# Fitting a nanobody to a helical patch on small t antigen

This site on small t antigen posed a mixed chemical problem. Its helices presented leucine, isoleucine and methionine among charged glutamates and lysines, next to a glycine-rich loop. A binder had to cover the greasy parts while leaving the polar groups with either water or a new partner.

The target sequence was: MDHTLTRDESKLLMELLNLPMEQYGNFPLMRKAFLQKCKILHPDKGGDQETAKMLISLYKRLEAEVQSLNTDDCFTTDQVCEISNMIFLKDWRTCRMGSVKCTCLFCLLKREHKQQLIGRPKVWGTCYCFNCYILWFGLEHTYDIFLSWKALIAITPFRNLNI

The starting nanobody (VHH) was: QVQLVESGGGLVQAGGSLRLSCAASGFISGIREMAWFRRAPGKEREFVAAIFLLSGTTFYTDSVKGRFTISRDHAKNTVSLQMNSLRPEDTAVYYCAASRDLFRIRIVEAYAYWGQGTRVTVSA

This is the structural model for those sequences.
Amino acid sequence: MDHTLTRDESKLLMELLNLPMEQYGNFPLMRKAFLQKCKILHPDKGGDQETAKMLISLYKRLEAEVQSLNTDDCFTTDQVCEISNMIFLKDWRTCRMGSVKCTCLFCLLKREHKQQLIGRPKVWGTCYCFNCYILWFGLEHTYDIFLSWKALIAITPFRNLNI
Amino acid sequence: QVQLVESGGGLVQAGGSLRLSCAASGFISGIREMAWFRRAPGKEREFVAAIFLLSGTTFYTDSVKGRFTISRDHAKNTVSLQMNSLRPEDTAVYYCAASRDLFRIRIVEAYAYWGQGTRVTVSA
């Protein structure tokens, strides 16, 4: 009935794939890891059958959920984040500095703004980064305004973020 | 390298309980799972239980399911085995083992690191 992975199941999947949790939702990377682990889990190589069933079950359940999301244009950003373990901000002070190593939604949107410099005005609606939000609406750079931005992004269709 | 030190073994009457502990030290980064094996007199080492250190996922041999519980303490880098409802056939030297490989958890040869063992004797 409910095929969405729990947080504990997502942790186990990434543990089995030997990938850091920050890469959850990087499906090309996760697929590559899955195929590699399936090769070494073969019984002829001494692979444990219970562990193999666990990995395959978790990965296939996630894969099926991703396919469902990709066929529905109505999925909001908070729905995708619940499924993919993406986060808006690990640490407000750290992530608002736009670290290139950070994969939270705040930093991803900031990098998307920078990458789309040519050809279009960078305004709210064509860019959803926090800086465009505060500039467009004349808002202060404060944590309360960040929470307002987060709430608005959460209900925005994920595909509109272009990340 | 990795050092594993077991404790908690001893003599107990059938139906009793013991708690074994395994403390890991040294270069422990990259250890993905820890396990307990046991060796009864005249027998080879056999798998008892394992735990994945990140998720806490556990595995047990059939003869101990429902009686033994493996657990981990991240703060102390220890793994414990709570053994309840002990029987004389549980008498063995219990070994702690550690591996960087999650996929061959029941296989002695998959474990690179071993403790010296702790003796458990269950009297009738």
């Amino acid at each position: 009935m409910d095929h969405t992975l729990t947080r504990d199941e997502s942790k186990l999947l990434m543990e089995l794939l030997n990938l850091p949790m920050e890469q959850y939702g990087n499906f090309p990377l996760m697929r590559k890891a899955f195929l590699q682990k399936c090769k070494i889990l073969h019984p002829d190589k001494g692979g444990d059958q219970e562990t193999a069933k666990m990995l395959i079950s978790l990965y296939k359940r996630l894969e099926a959920e991703v396919q469902s999301l990709n066929t529905d244009d109505c999925f909001t950003t908070d729905q995708v984040c619940e499924i993919s373990n993406m986060i808006f901000l690990k640490d407000w002070r750290t992530c608002r500095m736009g670290s290139v190593k950070c994969t939270c939604l705040f930093c991803l949107l900031k990098r998307e703004h920078k990458q789309q410099l040519i050809g279009r005005p960078k305004v709210w609606g064509t860019c959803y980064c926090f800086n465009c939000y505060i500039l467009w609406f004349g808002l202060e750079h404060t944590y309360d305004i960040f929470l307002s931005w987060k709430a608005l992004i959460a209900i925005t269709p994920f595909r509109n973020l272009n990340i | 390298q990795v050092q594993l030190v077991e404790s908690g073994g001893g003599l107990v009457q059938a139906g009793g309980s013991l708690r074994l502990s395994c403390a890991a030290s040294g270069f422990i980064s990259g250890i993905r799972e820890m396990a307990w094996f046991r060796r009864a007199p005249g027998k080879e080492r056999e798998f008892v239980a394992a735990i994945f250190l990140l998720s806490g996922t556990t595995f047990y041999t059939d003869s101990v399911k429902g009686r033994f519980t493996i657990s981990r303490d991240h703060a102390k880098n220890t793994v414990s085995l709570q053994m309840n409802s002990l029987r004389p056939e549980d008498t063995a030297v219990y070994y702690c083992a550690a591996s960087r490989d999650l996929f061959r958890i029941r296989i002695v040869e998959a474990y690179a690191y071993w403790g010296q063992g702790t003796r458990v004797t269950v009297s009738a």

Every structure here was modelled, and each effect on binding came from a calculation on the interface rather than from an experiment. Numbering is sequential along each chain and follows no antibody scheme. Each mutant was made from, and compared with, the best design so far, called the parent.

In the starting model, the nanobody's CDR2 lay across target L12, E15, L16, E50 and M54. CDR3 reached from target L16, K37, I40 and L41 to the loop around G46 and D48, while R32 in CDR1 hydrogen-bonded to target N18.

## CDR2 around target M54

The first change, T57G in CDR2, was predicted to destabilize the complex severely. The parent's threonine had rested against target L12 and M54, whereas the mutant could not be placed on the target with confidence. Glycine removes the side chain and loosens the backbone, and either effect could have mattered.

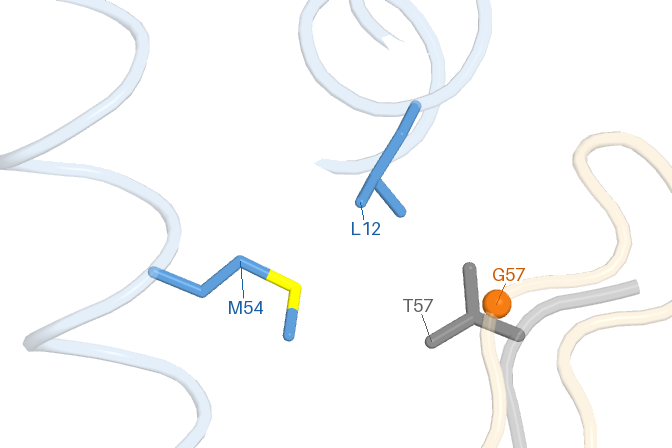
The T57G change beside target L12 and M54, with the old side chain in gray, the new residue in orange and target residues in blue. These views use one predicted model apiece and draw its polar contacts as dashes; some don't hold up in repeat predictions, and the text doesn't count them.

F59K, further along CDR2, was also predicted to destabilize the complex, though less sharply. The phenylalanine had covered target E50 and M54. A lysine might in principle pair with that glutamate, but no reliable binding geometry emerged to support this, and the loss of a broad nonpolar face probably counted for more.

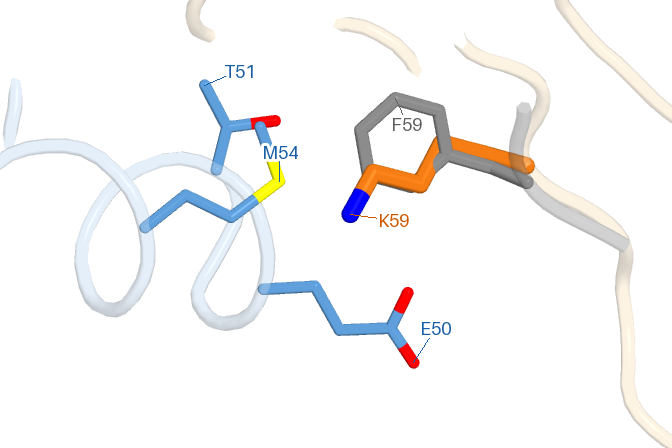
The F59K change with target E50, T51 and M54.

## CDR2 and CDR3 against the target helices

The next mutant combined L54V in CDR2 with F103Y in CDR3, and it was predicted to stabilize the complex greatly. Valine did what leucine had done, touching target E15 and hydrogen-bonding to it through the backbone. Tyrosine kept the ring's contacts with target L16, K37, I40 and L41, as well as the backbone-to-backbone hydrogen bond with D48. It lost contact with target T51 but gained a hydrogen bond to the backbone of L16.

Satisfying a backbone polar group beside a hydrophobic patch was a plausible source of the gain, although this pair could not separate the two changes. Both were carried forward in the new parent.

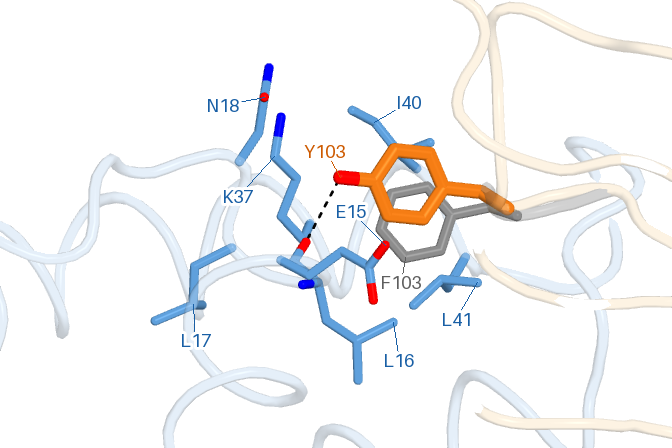
The F103Y change among target residues including L16, K37, I40 and L41.

On that parent, T57L was predicted to make the complex less stable. Leucine still reached target L12 and M54, but the nanobody's F59 lost its own contact with M54. The larger side chain may have disturbed its neighbour, so that extra hydrophobic bulk did not bring a better fit.

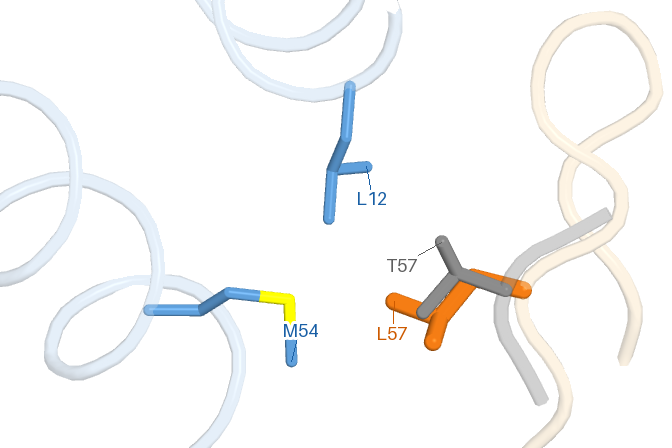
The T57L change next to target L12 and M54.

Pairing T57K with the CDR3 change A112D gave a large predicted destabilization. Lysine preserved the contacts with target L12 and M54, presumably through its hydrocarbon stem, and position 112 had no persistent target contact before or after. The nanobody's R104 even gained a hydrogen bond to the backbone of target K45. These contacts did not explain the loss, and neither change could be blamed individually.

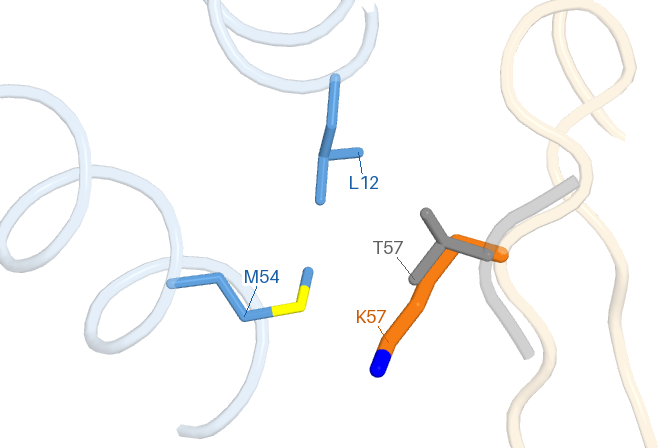
The T57K change with target L12 and M54.

With F59N, the calculation pointed to a much less stable complex. The aromatic ring that had lain over target E50 and M54 was gone, and the mutant had no dependable docked arrangement. A short amide and a long cation had now both fared poorly here, which suggested that the ring's coverage mattered.

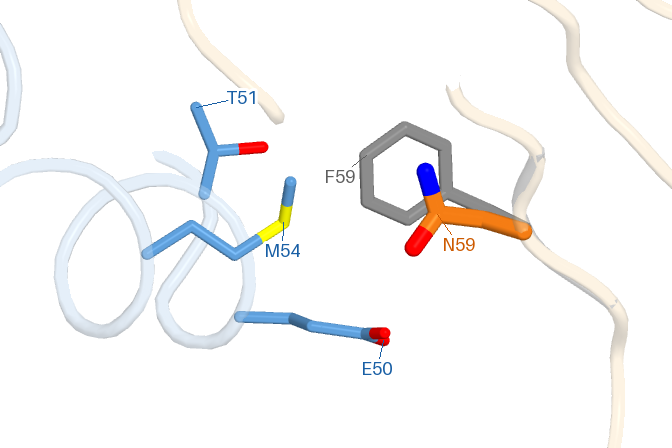
The F59N mutant laid onto the parent's pose, near target E50, T51 and M54.

S55R, in the middle of CDR2, was predicted to destabilize the complex strongly. Serine had fitted against target L12 while hydrogen-bonding to E15 through both backbone and side chain. Arginine can look attractive beside a glutamate, but this mutant's placement was too uncertain to assign contacts. Most likely, the long side chain could not reproduce the close geometry of a small hydroxyl.

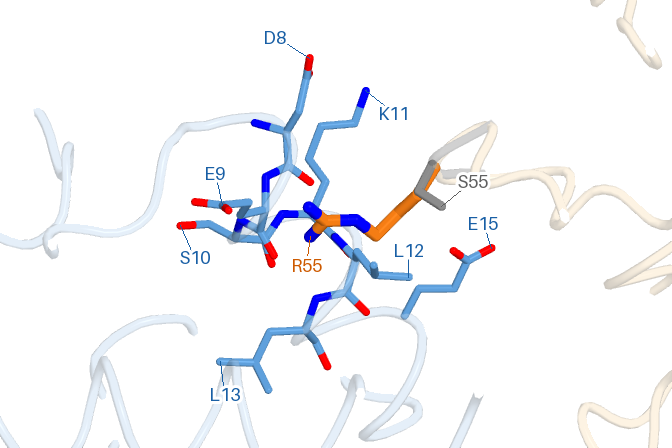
The S55R mutant superimposed on the parent's pose, with target residues including K11, L12 and E15.

## The edge of CDR3, CDR1 and their CDR2 neighbours

V108A in CDR3 was predicted to stabilize the complex. Neither valine nor alanine made a lasting contact with the target, so the contacts offered no explanation. A smaller side chain may have let the loop settle more comfortably, but that remained a guess. This mutant became the parent, now carrying L54V, F103Y and V108A.

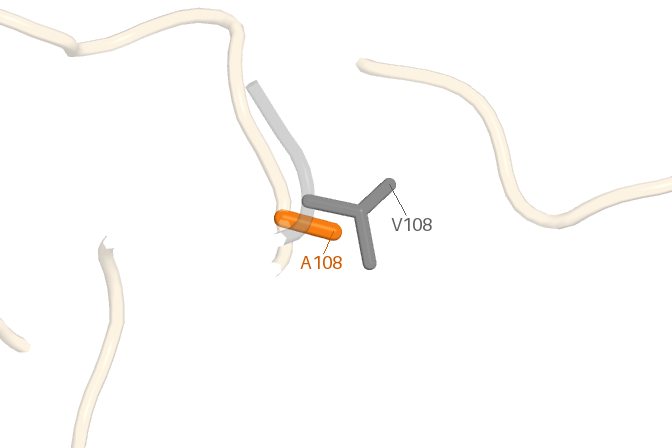
The V108A change, with no target residue close enough to be drawn.

Combining T57K with I107R in CDR3 left the predicted stability about where it was. Lysine again lay against target L12 and M54, and arginine took over the isoleucine's contact with target G46. Lysine at position 57 was therefore tolerable in at least one setting. The contrast with the earlier lysine mutant could have come from A112D, I107R or the alanine now at 108. The parent was kept.

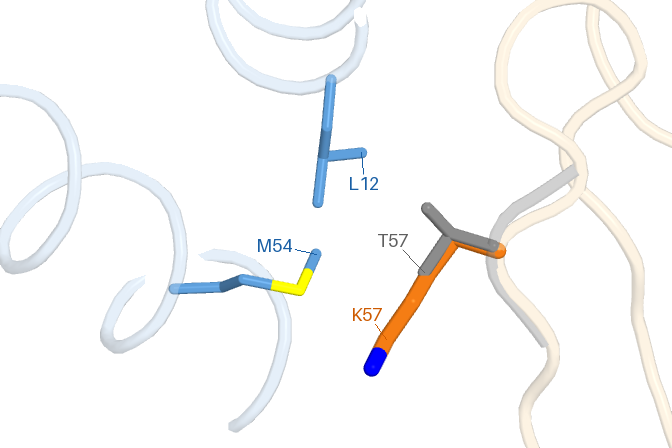
The T57K change alongside target L12 and M54.

Two CDR1 changes, I28T and G30S, were together predicted neither to stabilize nor to destabilize the complex appreciably. Neither position engaged the target consistently in either design, which fitted the flat result. They were not carried forward.

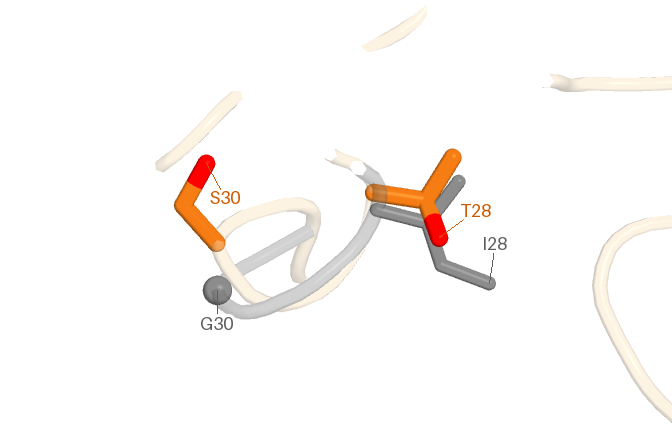
The I28T and G30S changes, with no target residue within drawing distance.

A large predicted loss of stability followed from R32H in CDR1 together with V54N in CDR2. In the parent, R32 hydrogen-bonded to the backbone of target E15 and leaned on N18, while V54 touched E15 and bonded to it through its own backbone. The mutant yielded no trustworthy bound model. Histidine lacks arginine's reach and asparagine is far more polar than valine, so either could have disrupted the arrangement around target E15.

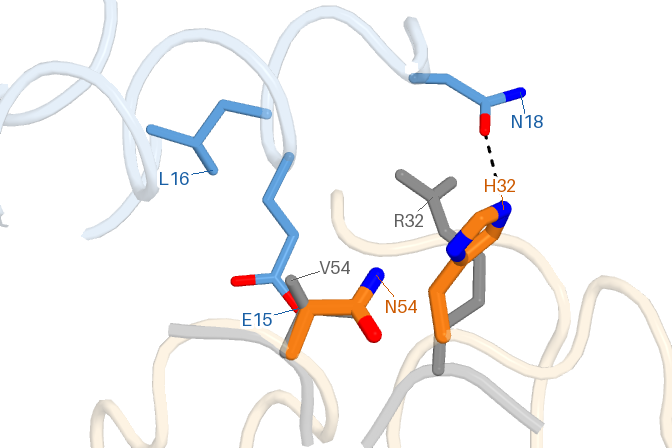
The R32H and V54N changes around target E15, L16 and N18.

The CDR2 double mutant with V54P and F59Y was predicted to destabilize the complex heavily. Its position on the target was unresolved, leaving only the parent's contacts to reason from. Proline has no backbone NH and restricts loop shape, which could have broken the backbone hydrogen bond to target E15. Tyrosine added a hydroxyl to the ring that had covered target E50 and M54, and its share of the effect was unknown.

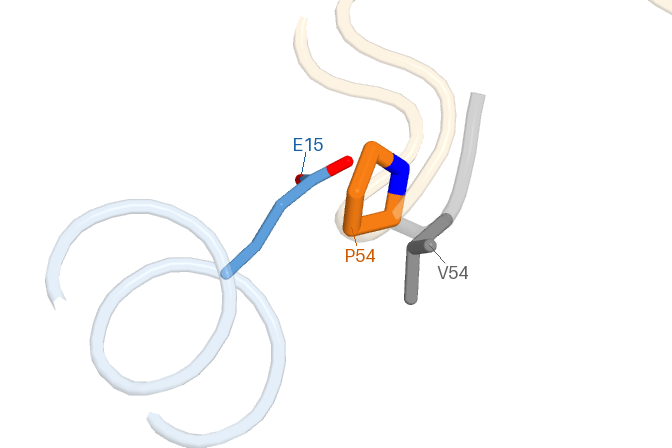
The V54P change near target E15, with the mutant laid onto the parent's pose.

## The CDR3 face and the surrounding loops

V54L with Y103F restored two starting residues, and the complex was predicted to be far less stable. Leucine made the same contacts with target E15 as valine. Phenylalanine retained target I40, L41 and the backbone bond to D48, but it lost the K37 contact and the hydrogen bond to the L16 backbone. This mirrored the earlier gain, with the visible differences again at position 103.

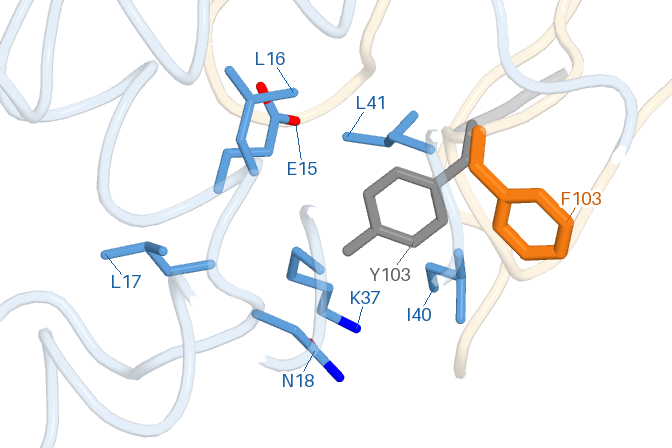
The Y103F change with target residues including L16, K37, I40 and L41.

S29D in CDR1 made essentially no difference to predicted stability. Neither serine nor aspartate held a contact with the target, so the added charge probably stayed in solvent. The parent remained as it was.

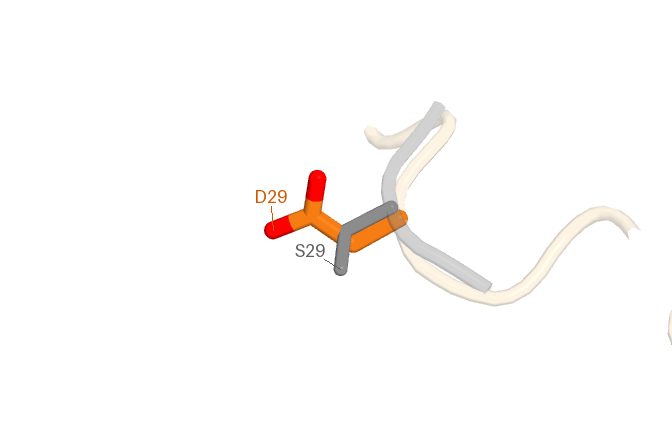
The S29D change, with no target residue near enough to show.

Changing adjacent CDR3 residues, L102V and Y103F, was predicted to destabilize the complex greatly. Valine still touched target E15 and L16, but phenylalanine kept only I40 and L41, losing K37 and the hydrogen bonds to both L16 and D48.

The differences extended to the other loops. Nanobody R32 lost its bond to the target E15 backbone, and T57 came away from target L12 and M54. A new salt bridge between nanobody D101 and target K37 evidently did not make up for what looked like a wider shift in the interface.

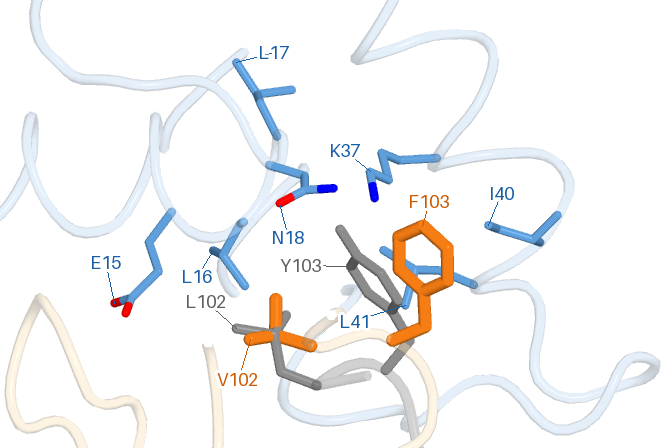
The L102V and Y103F changes with target residues including E15, L16, K37, I40 and L41.

When Y103F was paired with G30S instead, the prediction was again a much less stable complex. Position 30 stayed out of steady contact. The phenylalanine was well surrounded by target L16, K37, I40, L41, T51 and L55 and kept the backbone bond to D48, but it could not hydrogen-bond to the L16 backbone.

Because G30S had been harmless alongside I28T, this was the strongest evidence for the tyrosine hydroxyl, although Y103F was never tested alone. Broader nonpolar contact apparently did not replace that polar link.

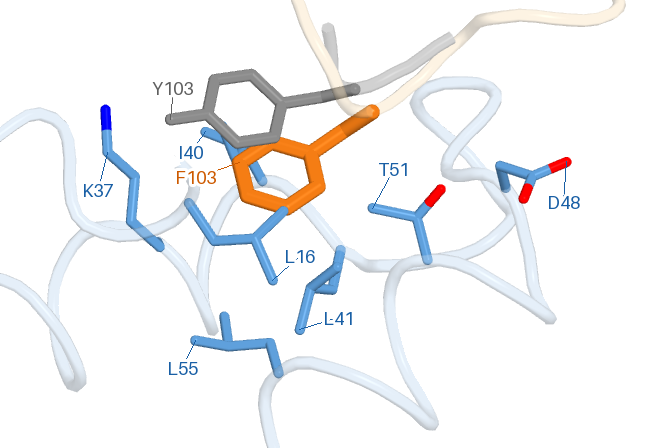
The Y103F change amid target L16, K37, I40, L41, D48, T51 and L55.

I107R by itself left the complex about as stable as the parent's in the prediction. Arginine met target G46 just as isoleucine had, suggesting that this contact with a glycine asked for little specific chemistry. The result also made it less likely that arginine had masked a large penalty from T57K. The change was not kept.

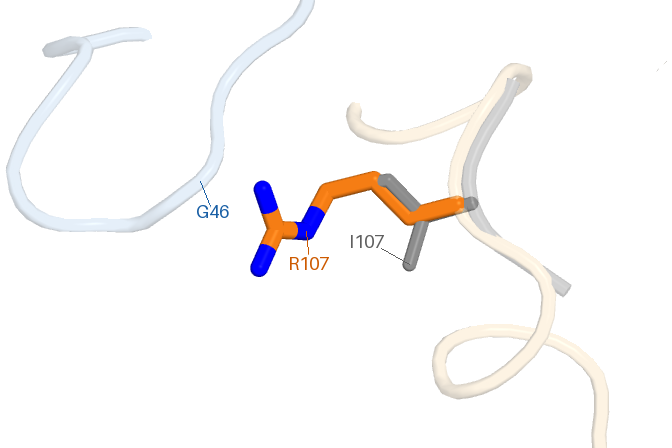
The I107R change beside target G46.

## The interface as a whole

The best design carried L54V, F103Y and V108A. It was predicted to form a far more stable complex than the starting nanobody, with moderate confidence in the modelled interface.

Its sequence was: QVQLVESGGGLVQAGGSLRLSCAASGFISGIREMAWFRRAPGKEREFVAAIFLVSGTTFYTDSVKGRFTISRDHAKNTVSLQMNSLRPEDTAVYYCAASRDLYRIRIAEAYAYWGQGTRVTVSA

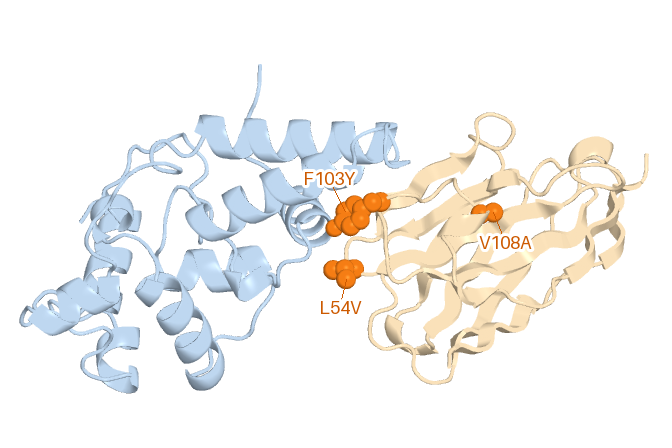
The whole final complex, with the target in pale blue, the nanobody in pale orange and the side chains changed by L54V, F103Y and V108A as orange spheres.

In CDR3, the predictions favored tyrosine at position 103, with its ring against target K37, I40 and L41, its hydroxyl bonded to the L16 backbone and its own backbone paired with D48. Nearby, nanobody L102 covered target E15 and L16, and R106 formed salt bridges with target D48 and E50, although R106 was never varied. Alanine was preferred to valine at 108 for reasons the contacts did not reveal.

In CDR2, they favored compact residues beside aromatic ones: valine at 54 with its backbone available to target E15, a small hydrogen-bonding serine at 55, threonine at 57 against target L12 and M54, and phenylalanine at 59 over target E50 and M54. Nanobody F52 and R32 completed the surface around target E15. F52 went untested, and the preferences at 32, 54 and 102 rested only on paired changes.

Nanobody positions 28 to 30 and 107 tolerated the changes tried, without predicted benefit. The things to avoid, according to the predictions, were removing the hydroxyl at 103, putting a bulky arginine at 55, using glycine or leucine at 57, and trading the ring at 59 for a polar or charged side chain.